The surface this antibody covered on glycine cleavage system H protein was largely acidic: a patch of strands and loops with exposed valines and a tyrosine, bordered by a partly helical stretch rich in aspartates. All structures and binding effects described here were computed rather than measured, and may be mistaken.

Target sequence: MNHPSELKYATTHEWVRIEGDLIVTGISDHAQDALGDLVYVEVPEVGSHMTAGTQAGVVESVKTASDIHAPVSGTVVEVNTALEDDPDFINDEPYGKGWIYKMKPDNIADVDQLLSNTDYEAGL

Starting antibody Fv: VH: QVQLVQSGAEVKKPGASVKVSCKAFGYTFTNYGIHWVRQAPGQGLEWVGWILPKKGTTRYAQKFQGRVTMTRDTSISTAYMELSRLRSDDTAVYYCARGATKWLNRTAAYWGQGTMVTVSS VL: DIQMTQSPSSVSASVGDRVTIACQASQSIRNYLNWYQQRPGKAPQLLIYKASSLASGVPSRFSGSGSGTDFTLTINSLQPEDFATYYCQQTLETPFTFGGGTKLEIK

Predicted complex (target, then binder):
């Protein structure tokens, strides 16, 4: 399992990367491994506002469906349209091509309250 | 037009195996999951498992785990279900069915005609 | 496994009647619920997906409602071709289990 130290993590298995004034988010290597092969990703709507911890989307695998939660409050600015045809990018490159959406946080400092990779792994 | 055509009826003895084929027409085979569902005479529908043809990934209902194998041959757009160590209570019509859309694969929408498998001594 | 309990097991009705069929899941399945119609000797046909969305070509007299654990299929103004067996199915997690079926018979 690979959980890069430069990222932050939610207890619900989302990862967060800061890119300028935006964040990029997806699901962790642990989460994609537990789900198995993905068949569909429901991405959030661009322009929608999310409250931290609420449902932002869904990942559907060969086994089950699981919610994707907003790691912080903010507004969705971009979604990964490649996942329409290739949801398995999440399995193959969870931190690369498997990114799911970008958000403008209400307060970027909220990212600091998320888990380090070490604290995330300790709770698995 | 989407069509799934299954192999013909089979009569088997207990302990044998059966392999049912499901040939797909009218769409890109690798874009859609194939479900297998059975129905014993006079009984309801029972989900056996499914296969995602792109990678060949499968999931089976626990009661069939170890006895069922689902495969596909993408060069001829055909899915297969093999059930081994047959018992009399495996007597059923076996259906293959394709996912509704590539975004709604978990929902079977296009069904084959069914294959009667009879297991009797 | 998620169990799907369907009721009633059979119902008699007349052309023009309104019929409701219930389906209950053993745990929340959100809206991952399909309804199928099966005529005698035929493969099942998808009627409703995601609890309430009509499949292509399905008449508007069919409707689905519910979420979580309790779901209903409603047929308004029953037609002769609607006499069949109806199944619910959850697709939240494998195995994608079916209800036991409801046979709708002409009165």
């Amino acid at each position: 399992m690979n959980h890069p130290s430069e990222l932050k993590y939610a207890t619900t298995h989302e990862w967060v990367r800061i890119e300028g004034d935006l964040i990029v988010t997806g699901i962790s290597d642990h989460a994609q491994d537990a789900l198995g092969d993905l068949v569909y990703v429901e991405v959030p709507e661009v322009g929608s506002h999310m409250t931290a911890g609420t449902q932002a989307g869904v990942v559907e695998s060969v086994k089950t469906a699981s919610d994707i939660h907003a790691p912080v409050s903010g507004t969705v600015v971009e979604v990964n349209t490649a996942l329409e045809d290739d949801p398995d990018f999440i399995n193959d490159e969870p931190y690369g091509k498997g990114w799911i959406y970008k958000m403008k946080p209400d307060n970027i400092a909220d990212v600091d309250q998320l888990l380090s990779n070490t604290d995330y792994e300790a709770g698995l | 037009q989407v069509q799934l055509v299954q192999s013909g009826a089979e009569v088997k003895k207990p302990g044998a195996s059966v392999k049912v084929s499901c040939k797909a027409f009218g769409y890109t085979f690798t874009n859609y999951g194939i479900h297998w569902v059975r129905q014993a005479p006079g009984q309801g529908l029972e989900w056996v498992g499914w296969i995602l043809p792109k990678k060949g990934t499968t999931r089976y209902a626990q009661k069939f785990q170890g006895r069922v194998t689902m495969t596909r041959d993408t060069s001829i757009s055909t899915a297969y279900m093999e059930l081994s160590r047959l018992r009399s209570d495996d007597t059923a019509v076996y259906y293959c069915a394709r996912g509704a859309t590539k975004w709604l694969n978990r929902t079977a929408a296009y069904w084959g005609q069914g294959t009667m498998v009879t297991v009797s001594s | 496994d998620i169990q799907m309990t369907q009721s009633p097991s059979s119902v008699s009705a007349s052309v023009g009647d309104r019929v409701t069929i219930a389906c209950q899941a053993s745990q929340s399945i959100r809206n991952y619920l399909n309804w199928y119609q099966q005529r005698p000797g035929k493969a099942p046909q998808l009627l409703i997906y995601k609890a309430s969305s009509l499949a292509s070509g399905v008449p508007s007299r069919f409707s689905g409602s519910g979420s979580g654990t309790d779901f209903t299929l409603t047929i308004n103004s029953l037609q002769p071709e609607d006499f069949a067996t109806y199944y619910c199915q959850q697709t939240l997690e494998t195995p994608f289990t079916f209800g036991g079926g409801t046979k709708l018979e002409i009165k």

Antibody residues are marked HC (heavy chain) or LC (light chain), and unmarked residues belong to the target. Numbering is sequential along each chain rather than following an antibody scheme.

In the starting model, CDR-H2 reached from Val62 toward Asp86, Asp88 and Asp92, while CDR-H3 lay over Val39, Tyr40 and Glu60. CDR-L1 met Glu60 and Asp67, and CDR-L3 ran alongside Lys63, Thr64 and Ala65.

## Trial 1: HC Trp50Asn

HC Trp50, in CDR-H2, rested against Val62 and hydrogen-bonded to its backbone. With asparagine there, the antibody was predicted to bind far more weakly than the starting design. The new residue made no lasting contact, and the antibody adopted a different pose. Asparagine can donate a hydrogen bond, but it probably lacked the reach and nonpolar surface of the indole ring.

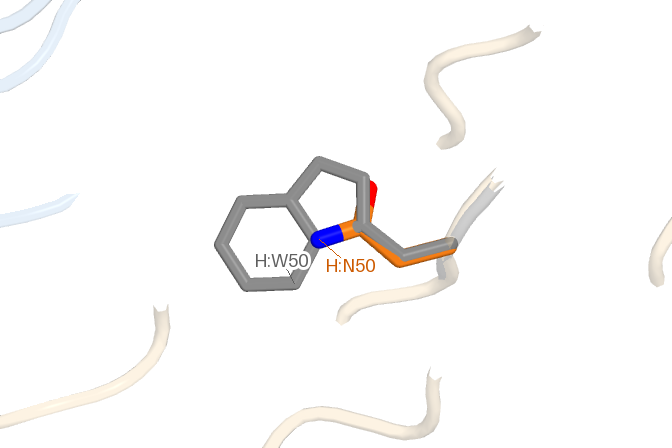
HC Trp50Asn, with the old binder overlaid on the new pose, the old side chain gray and the new one orange; target residues, blue in other close-ups, are too distant to appear. Dashes in these pictures mark polar contacts in a single prediction; the description keeps to bonds found in a majority of the models.

## Trial 2: HC Lys54Asn/LC Thr94Ile

HC Lys54 formed salt bridges with Asp86 and Asp88, while LC Thr94 touched Lys63 and shared a backbone hydrogen bond with it. Computed binding went down sharply when both were replaced. LC Ile94 preserved the Lys63 contacts, but HC Asn54 had no steady partner, and neighbouring HC Lys55 lost its bridge to Asp92. Removing positive charge beside the aspartates was a plausible cause, although neither substitution was tested alone.

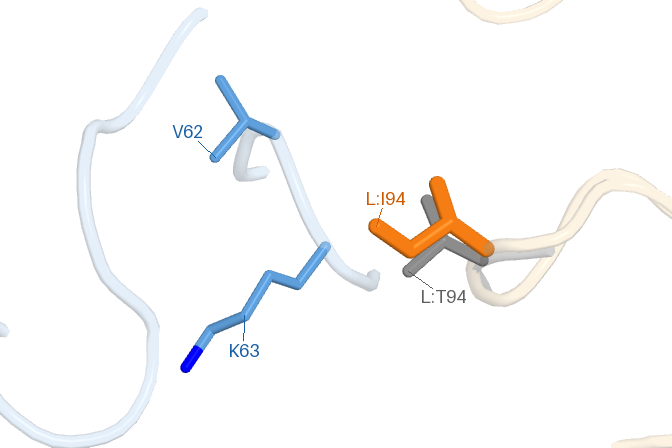
LC Thr94Ile beside target Val62 and Lys63.

## Trial 3: HC Arg106Gly/LC Leu92Ser

HC Arg106, in CDR-H3, lay across Val39, Glu60 and Thr64, forming a salt bridge with Glu60 and hydrogen bonds to the backbone of Ser61 and Thr64. LC Leu92 bonded through its own backbone to Thr64 and Ala65. The modelled interface deteriorated severely, and no reliable pose emerged. Glycine presumably left a gap where a large side chain had been, though the serine may have contributed.

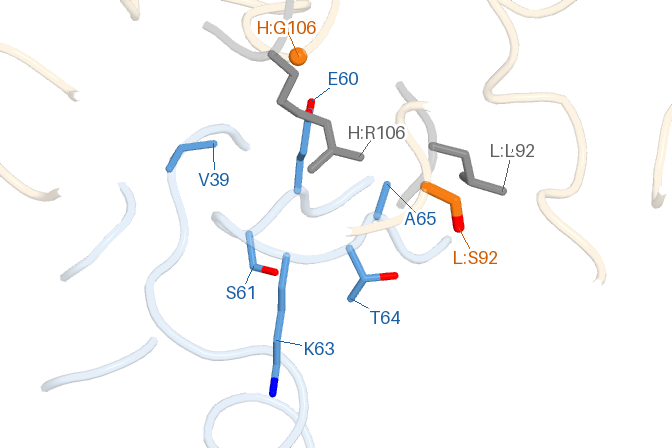
HC Arg106Gly/LC Leu92Ser with target Val39, Glu60, Ser61, Thr64 and Ala65.

## Trial 4: HC Lys55Asn

HC Lys55 leaned on Asp88 and paired its charge with Asp88 and Asp92. This substitution alone left the design predicted to bind much more weakly. HC Asn55 did not engage the target, HC Lys54 lost Asp86, and HC Leu52 came away from Val39 and Val62. New CDR-H3 contacts with Val39, Glu84 and Asp85 did not compensate, suggesting that the acidic border needed a long, positive side chain here.

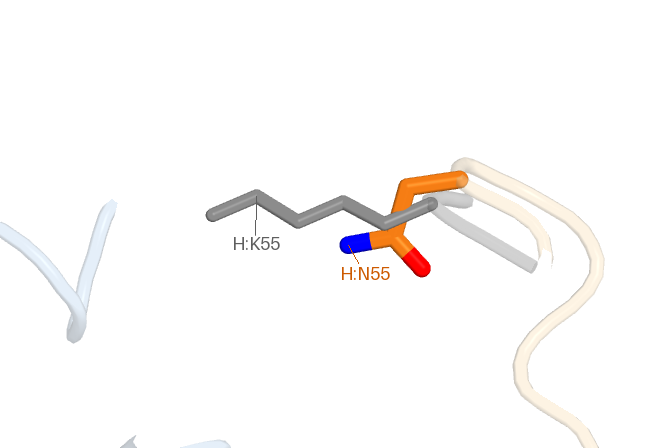
HC Lys55Asn, with the old binder overlaid on the new pose and no target residue near enough to draw.

## Trial 5: LC Leu92Glu

Glutamate replaced LC Leu92, the CDR-L3 residue whose backbone bonded to Thr64 and Ala65. Computed binding fell steeply, and the antibody could not be placed with confidence. The original contacts did not explain this, since glutamate offers the same backbone groups. The leucine may have supported the loop's shape, or the acidic target may have repelled the added charge.

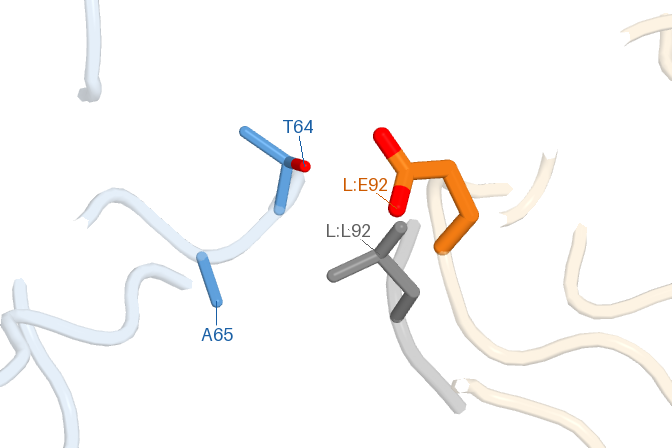
LC Leu92Glu next to target Thr64 and Ala65.

## Trial 6: HC Trp50Val/LC Lys50Arg

HC Trp50 held Val62 by packing and a hydrogen bond, whereas LC Lys50, in CDR-L2, only grazed Glu60. Together the substitutions made the modelled interface much worse. LC Arg50 gained a salt bridge with Glu60 and HC Val50 still touched Val62, but the hydrogen bond disappeared and HC Thr57 stopped packing against Asp37 and Val62. The new bridge apparently could not offset a looser fit around Val62.

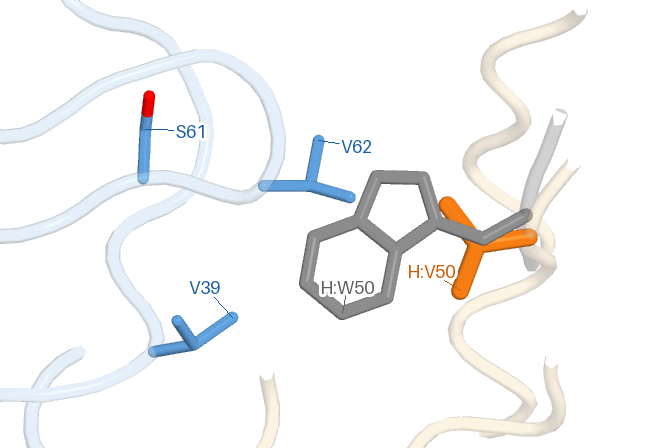
HC Trp50Val with target Val39, Ser61 and Val62.

## Trial 7: HC Thr57Arg

HC Thr57, in CDR-H2, sat against Asp37 and Val62 and hydrogen-bonded to Asp37. The arginine variant was predicted to bind far more weakly. It did form a salt bridge with Asp37 and a hydrogen bond to the Leu38 backbone, with further gains elsewhere. However, its Val62 contact was gone, HC Lys54 lost Asp88, and LC Tyr32 lost its bond to Glu60. Accommodating the larger residue may have shifted the whole interface.

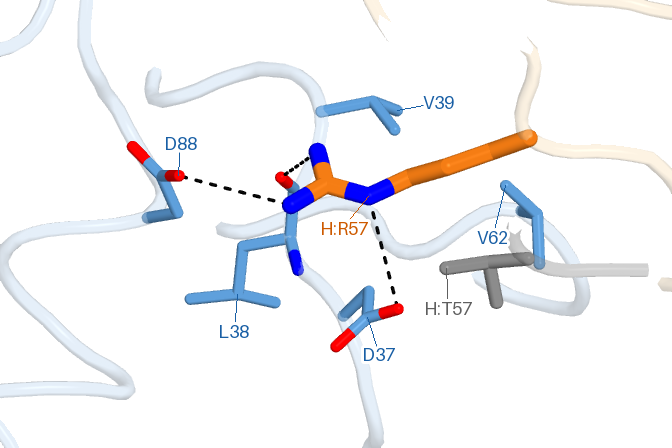
HC Thr57Arg among target Asp37, Leu38, Val39, Val62 and Asp88.

## Trial 8: LC Tyr32Pro/LC Thr94Ser

LC Tyr32, in CDR-L1, covered Glu60 and Ala65 and hydrogen-bonded to Glu60; LC Thr94 lay against Lys63. A large drop in computed binding followed. LC Pro32 made no stable contact, LC Ser94 kept only the backbone bond to Lys63, and HC Arg106 lost its bonds to Ser61 and Thr64. The tyrosine ring may have helped brace CDR-H3, but the two effects could not be separated.

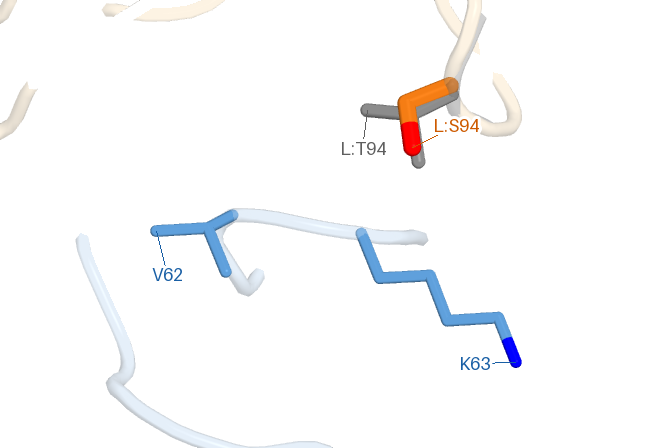
LC Thr94Ser alongside target Val62 and Lys63.

## Trial 9: LC Thr94Tyr

Here LC Thr94, with its packing and backbone bond to Lys63, was changed on its own. The modelled interface deteriorated badly. There was no dependable pose from which to read new contacts, but a tyrosine ring was plausibly too bulky for a spot where the two backbones ran so close.

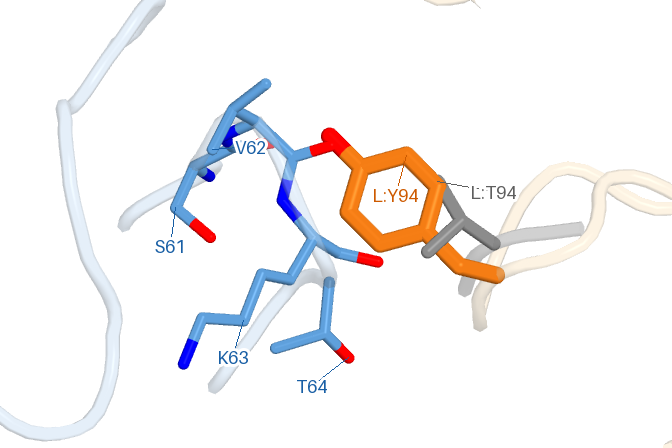
LC Thr94Tyr overlaid on the earlier design's pose, with target Ser61, Val62, Lys63 and Thr64.

## Trial 10: HC Arg106Asn/LC Tyr32Phe

Both original residues packed against Glu60, with HC Arg106 adding a salt bridge and LC Tyr32 a hydrogen bond. The variant was predicted to bind much more weakly, so the starting sequence remained the best design so far. Its pose was uncertain. Asparagine probably filled too little of the space between Val39 and Thr64, and phenylalanine lacked the tyrosine hydroxyl; either could have mattered.

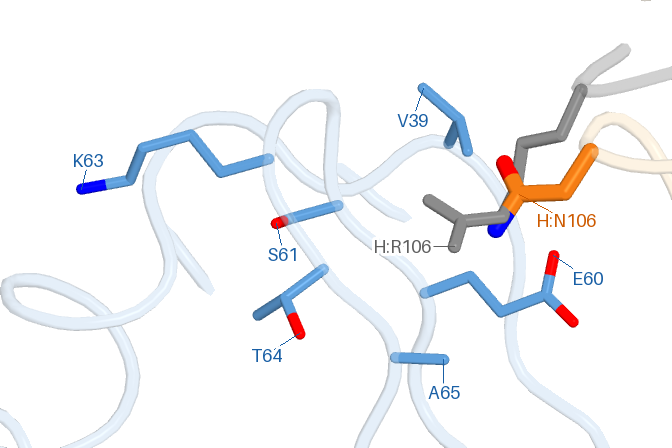
HC Arg106Asn with target Val39, Glu60, Ser61 and Thr64.

## Trial 11: LC Glu93Asp

LC Glu93, in CDR-L3, rested on Thr64 without hydrogen-bonding to it. Computed binding went up with aspartate, and this became the best design so far. LC Asp93 formed a hydrogen bond with Thr64, and HC Trp103 gained one to the Glu84 backbone. Since the charge was unchanged, the likely benefit was geometric, with the shorter side chain placing its carboxylate better.

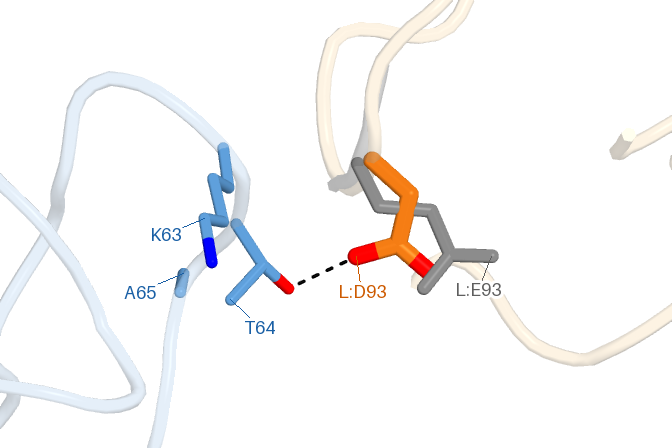
LC Glu93Asp beside target Lys63, Thr64 and Ala65.

## Trial 12: HC Trp50Phe/LC Thr94Asn

With LC Asp93 carried forward, this trial changed HC Trp50 and LC Thr94, which gripped the target loop at Val62 and Lys63 respectively. The result was predicted to bind far more weakly than the best design so far, and it gave no trustworthy pose. Phenylalanine is aromatic but cannot donate the indole's hydrogen bond, a possible reason, though the asparagine could also have disturbed the fit.

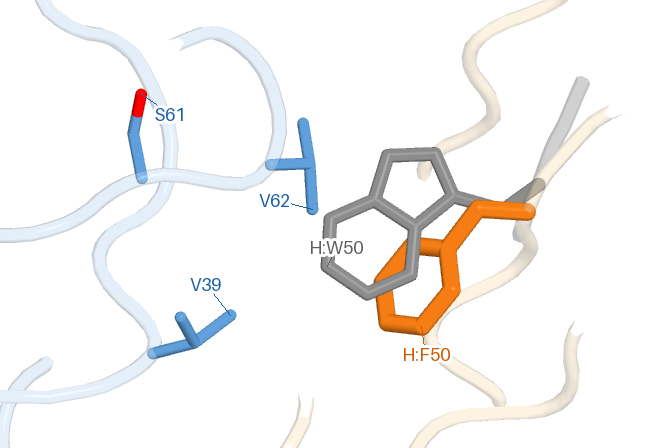
HC Trp50Phe near target Val39, Ser61 and Val62.

## Trial 13: HC Trp50Val/HC Thr57Met

HC Trp50 and HC Thr57 both touched Val62, the former bonding to its backbone and the latter to Asp37. Replacing them sent computed binding far down. HC Val50 scarcely reached Val62, and HC Met57 lay against Asp37 and Val39 without a hydrogen bond. Despite some light-chain gains, HC Lys54 lost its bridges to Asp86 and Asp88, and HC Lys55 its bridge to Asp92. The original pair probably helped position CDR-H2 as a whole.

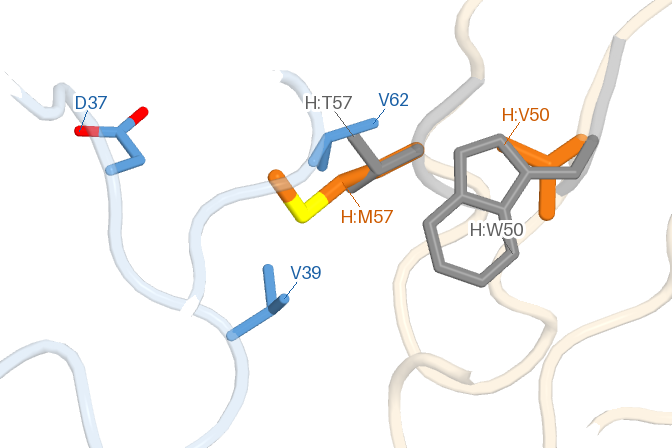
HC Trp50Val/HC Thr57Met with target Asp37, Val39 and Val62, the old binder overlaid on the new pose.

## Trial 14: HC Trp50Leu/HC Arg106Gly

These substitutions removed the HC Trp50 ring from Val62 and the HC Arg106 side chain from Val39, Glu60 and Thr64. The modelled interface deteriorated greatly, leaving no credible placement for the antibody. Shrinking two central residues at once likely sacrificed too much complementary surface, although their separate shares were unknown.

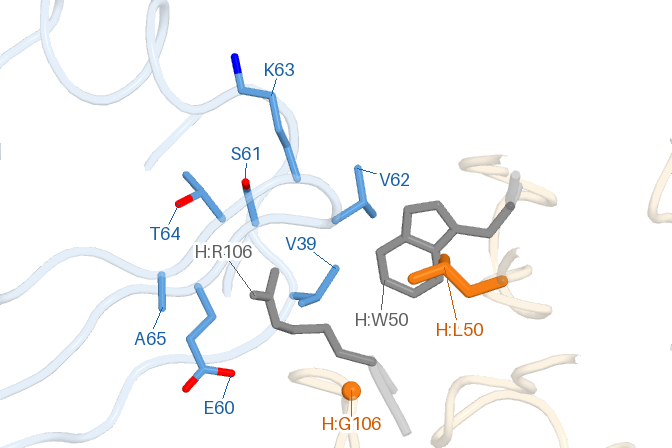
HC Trp50Leu/HC Arg106Gly with target Val39 and the stretch from Glu60 to Ala65.

## Trial 15: HC Leu52Lys

HC Leu52, in CDR-H2, made nonpolar contact with Val39 and Val62. With lysine the design was predicted to bind more weakly, though the loss was milder than the earlier ones. HC Lys52 touched Asp37 and Val62 and bonded to the Leu38 backbone, but left Val39. HC Lys55 gained a bridge to Asp37, while HC Trp103 lost its Glu84 bond. The new polar contacts probably did not repay the cost of putting a charge against the valines.

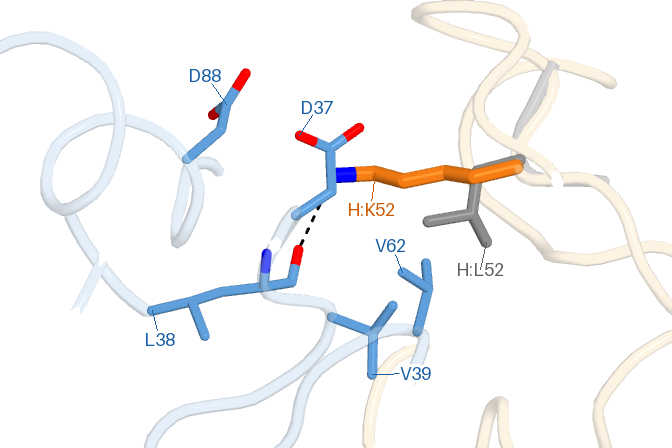
HC Leu52Lys among target Asp37, Leu38, Val39 and Val62.

## Trial 16: HC Asn105Gln

HC Asn105, in CDR-H3, only brushed Val39. The modelled interface improved with glutamine, which joined LC Asp93 in the best design so far. HC Gln105 now packed against Val39, presumably because its extra methylene supplied the necessary reach. HC Trp103 lost its bond to the Glu84 backbone, suggesting that this bond was dispensable.

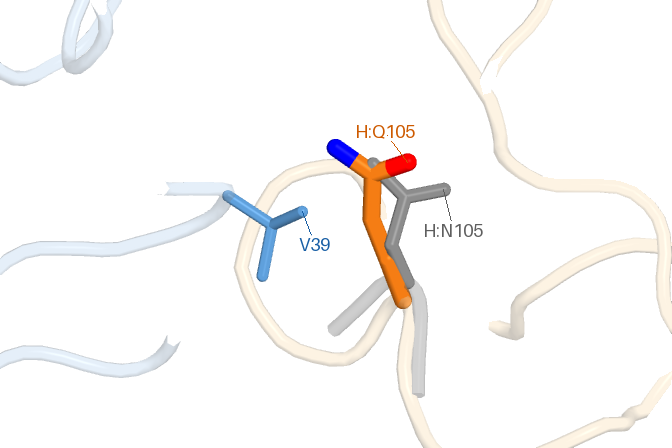
HC Asn105Gln next to target Val39.

## Trial 17: HC Trp103Lys/HC Arg106Phe

In CDR-H3, HC Trp103 lay on Tyr40, while HC Arg106 spanned Val39, Glu60 and Thr64 with its salt bridge and hydrogen bonds. The double variant was predicted to bind more tightly, and both substitutions were kept. HC Lys103 still rested on Tyr40. HC Phe106 gave up the arginine's polar bonds but packed broadly over Val39, Glu60, Ser61, Thr64 and Ala65.

Taken with the glycine and asparagine variants, this suggested that filling the space mattered more than pairing with Glu60. The new lysine also preserved the loop's net charge, which may have suited the acidic target, so neither substitution could be credited alone.

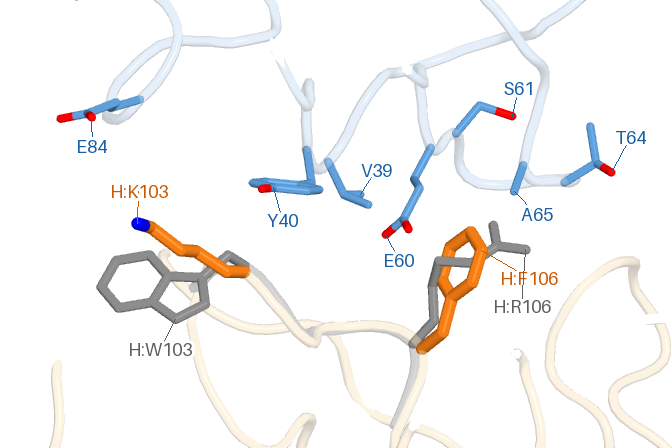
HC Trp103Lys/HC Arg106Phe with target Val39, Tyr40, Glu60, Ser61, Thr64, Ala65 and Glu84.

## The final design and what the predictions favored

The best design overall carried HC Trp103Lys/HC Asn105Gln/HC Arg106Phe/LC Glu93Asp. It had a confidently modelled interface and was predicted to bind far more tightly than the start.

Final sequence: VH: QVQLVQSGAEVKKPGASVKVSCKAFGYTFTNYGIHWVRQAPGQGLEWVGWILPKKGTTRYAQKFQGRVTMTRDTSISTAYMELSRLRSDDTAVYYCARGATKKLQFTAAYWGQGTMVTVSS VL: DIQMTQSPSSVSASVGDRVTIACQASQSIRNYLNWYQQRPGKAPQLLIYKASSLASGVPSRFSGSGSGTDFTLTINSLQPEDFATYYCQQTLDTPFTFGGGTKLEIK

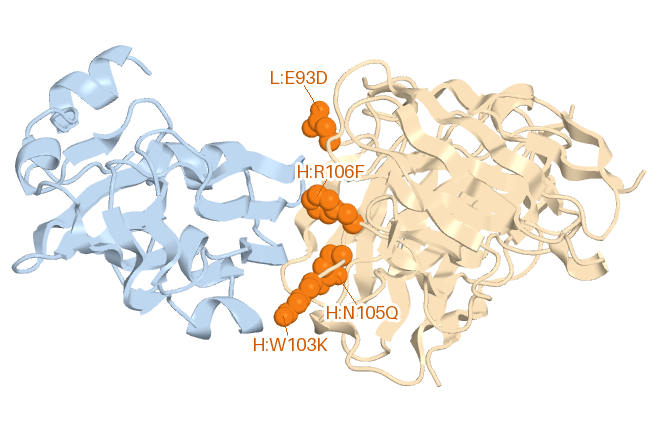
The whole final complex, with the target pale blue, the binder pale orange and the side chains that differ from the start as orange spheres.

The predictions favored close packing over Val39, Val62 and their neighbours. That meant tryptophan at HC 50 for its bulk and hydrogen bond, nonpolar leucine at HC 52, compact threonine at HC 57 and glutamine's reach at HC 105. HC 106 did best with a large side chain, particularly phenylalanine accompanied by lysine at HC 103.

Around that core, they favored long, positive residues at HC 54 and HC 55 facing the aspartates, with the cleaner evidence at HC 55. On the light chain, the preferred set was LC Tyr32 against Glu60, and LC Leu92, LC Asp93 and LC Thr94 hydrogen-bonding along Lys63 to Ala65.

The changes to avoid were smaller residues at HC 50, very short ones at HC 106, neutralizing the CDR-H2 lysines, glutamate at LC 92 and a bulky ring at LC 94. Adding positive charge at HC 52 or HC 57 also lowered computed binding, so even on this acidic target, a new salt bridge appeared to be a poor trade for an existing close fit.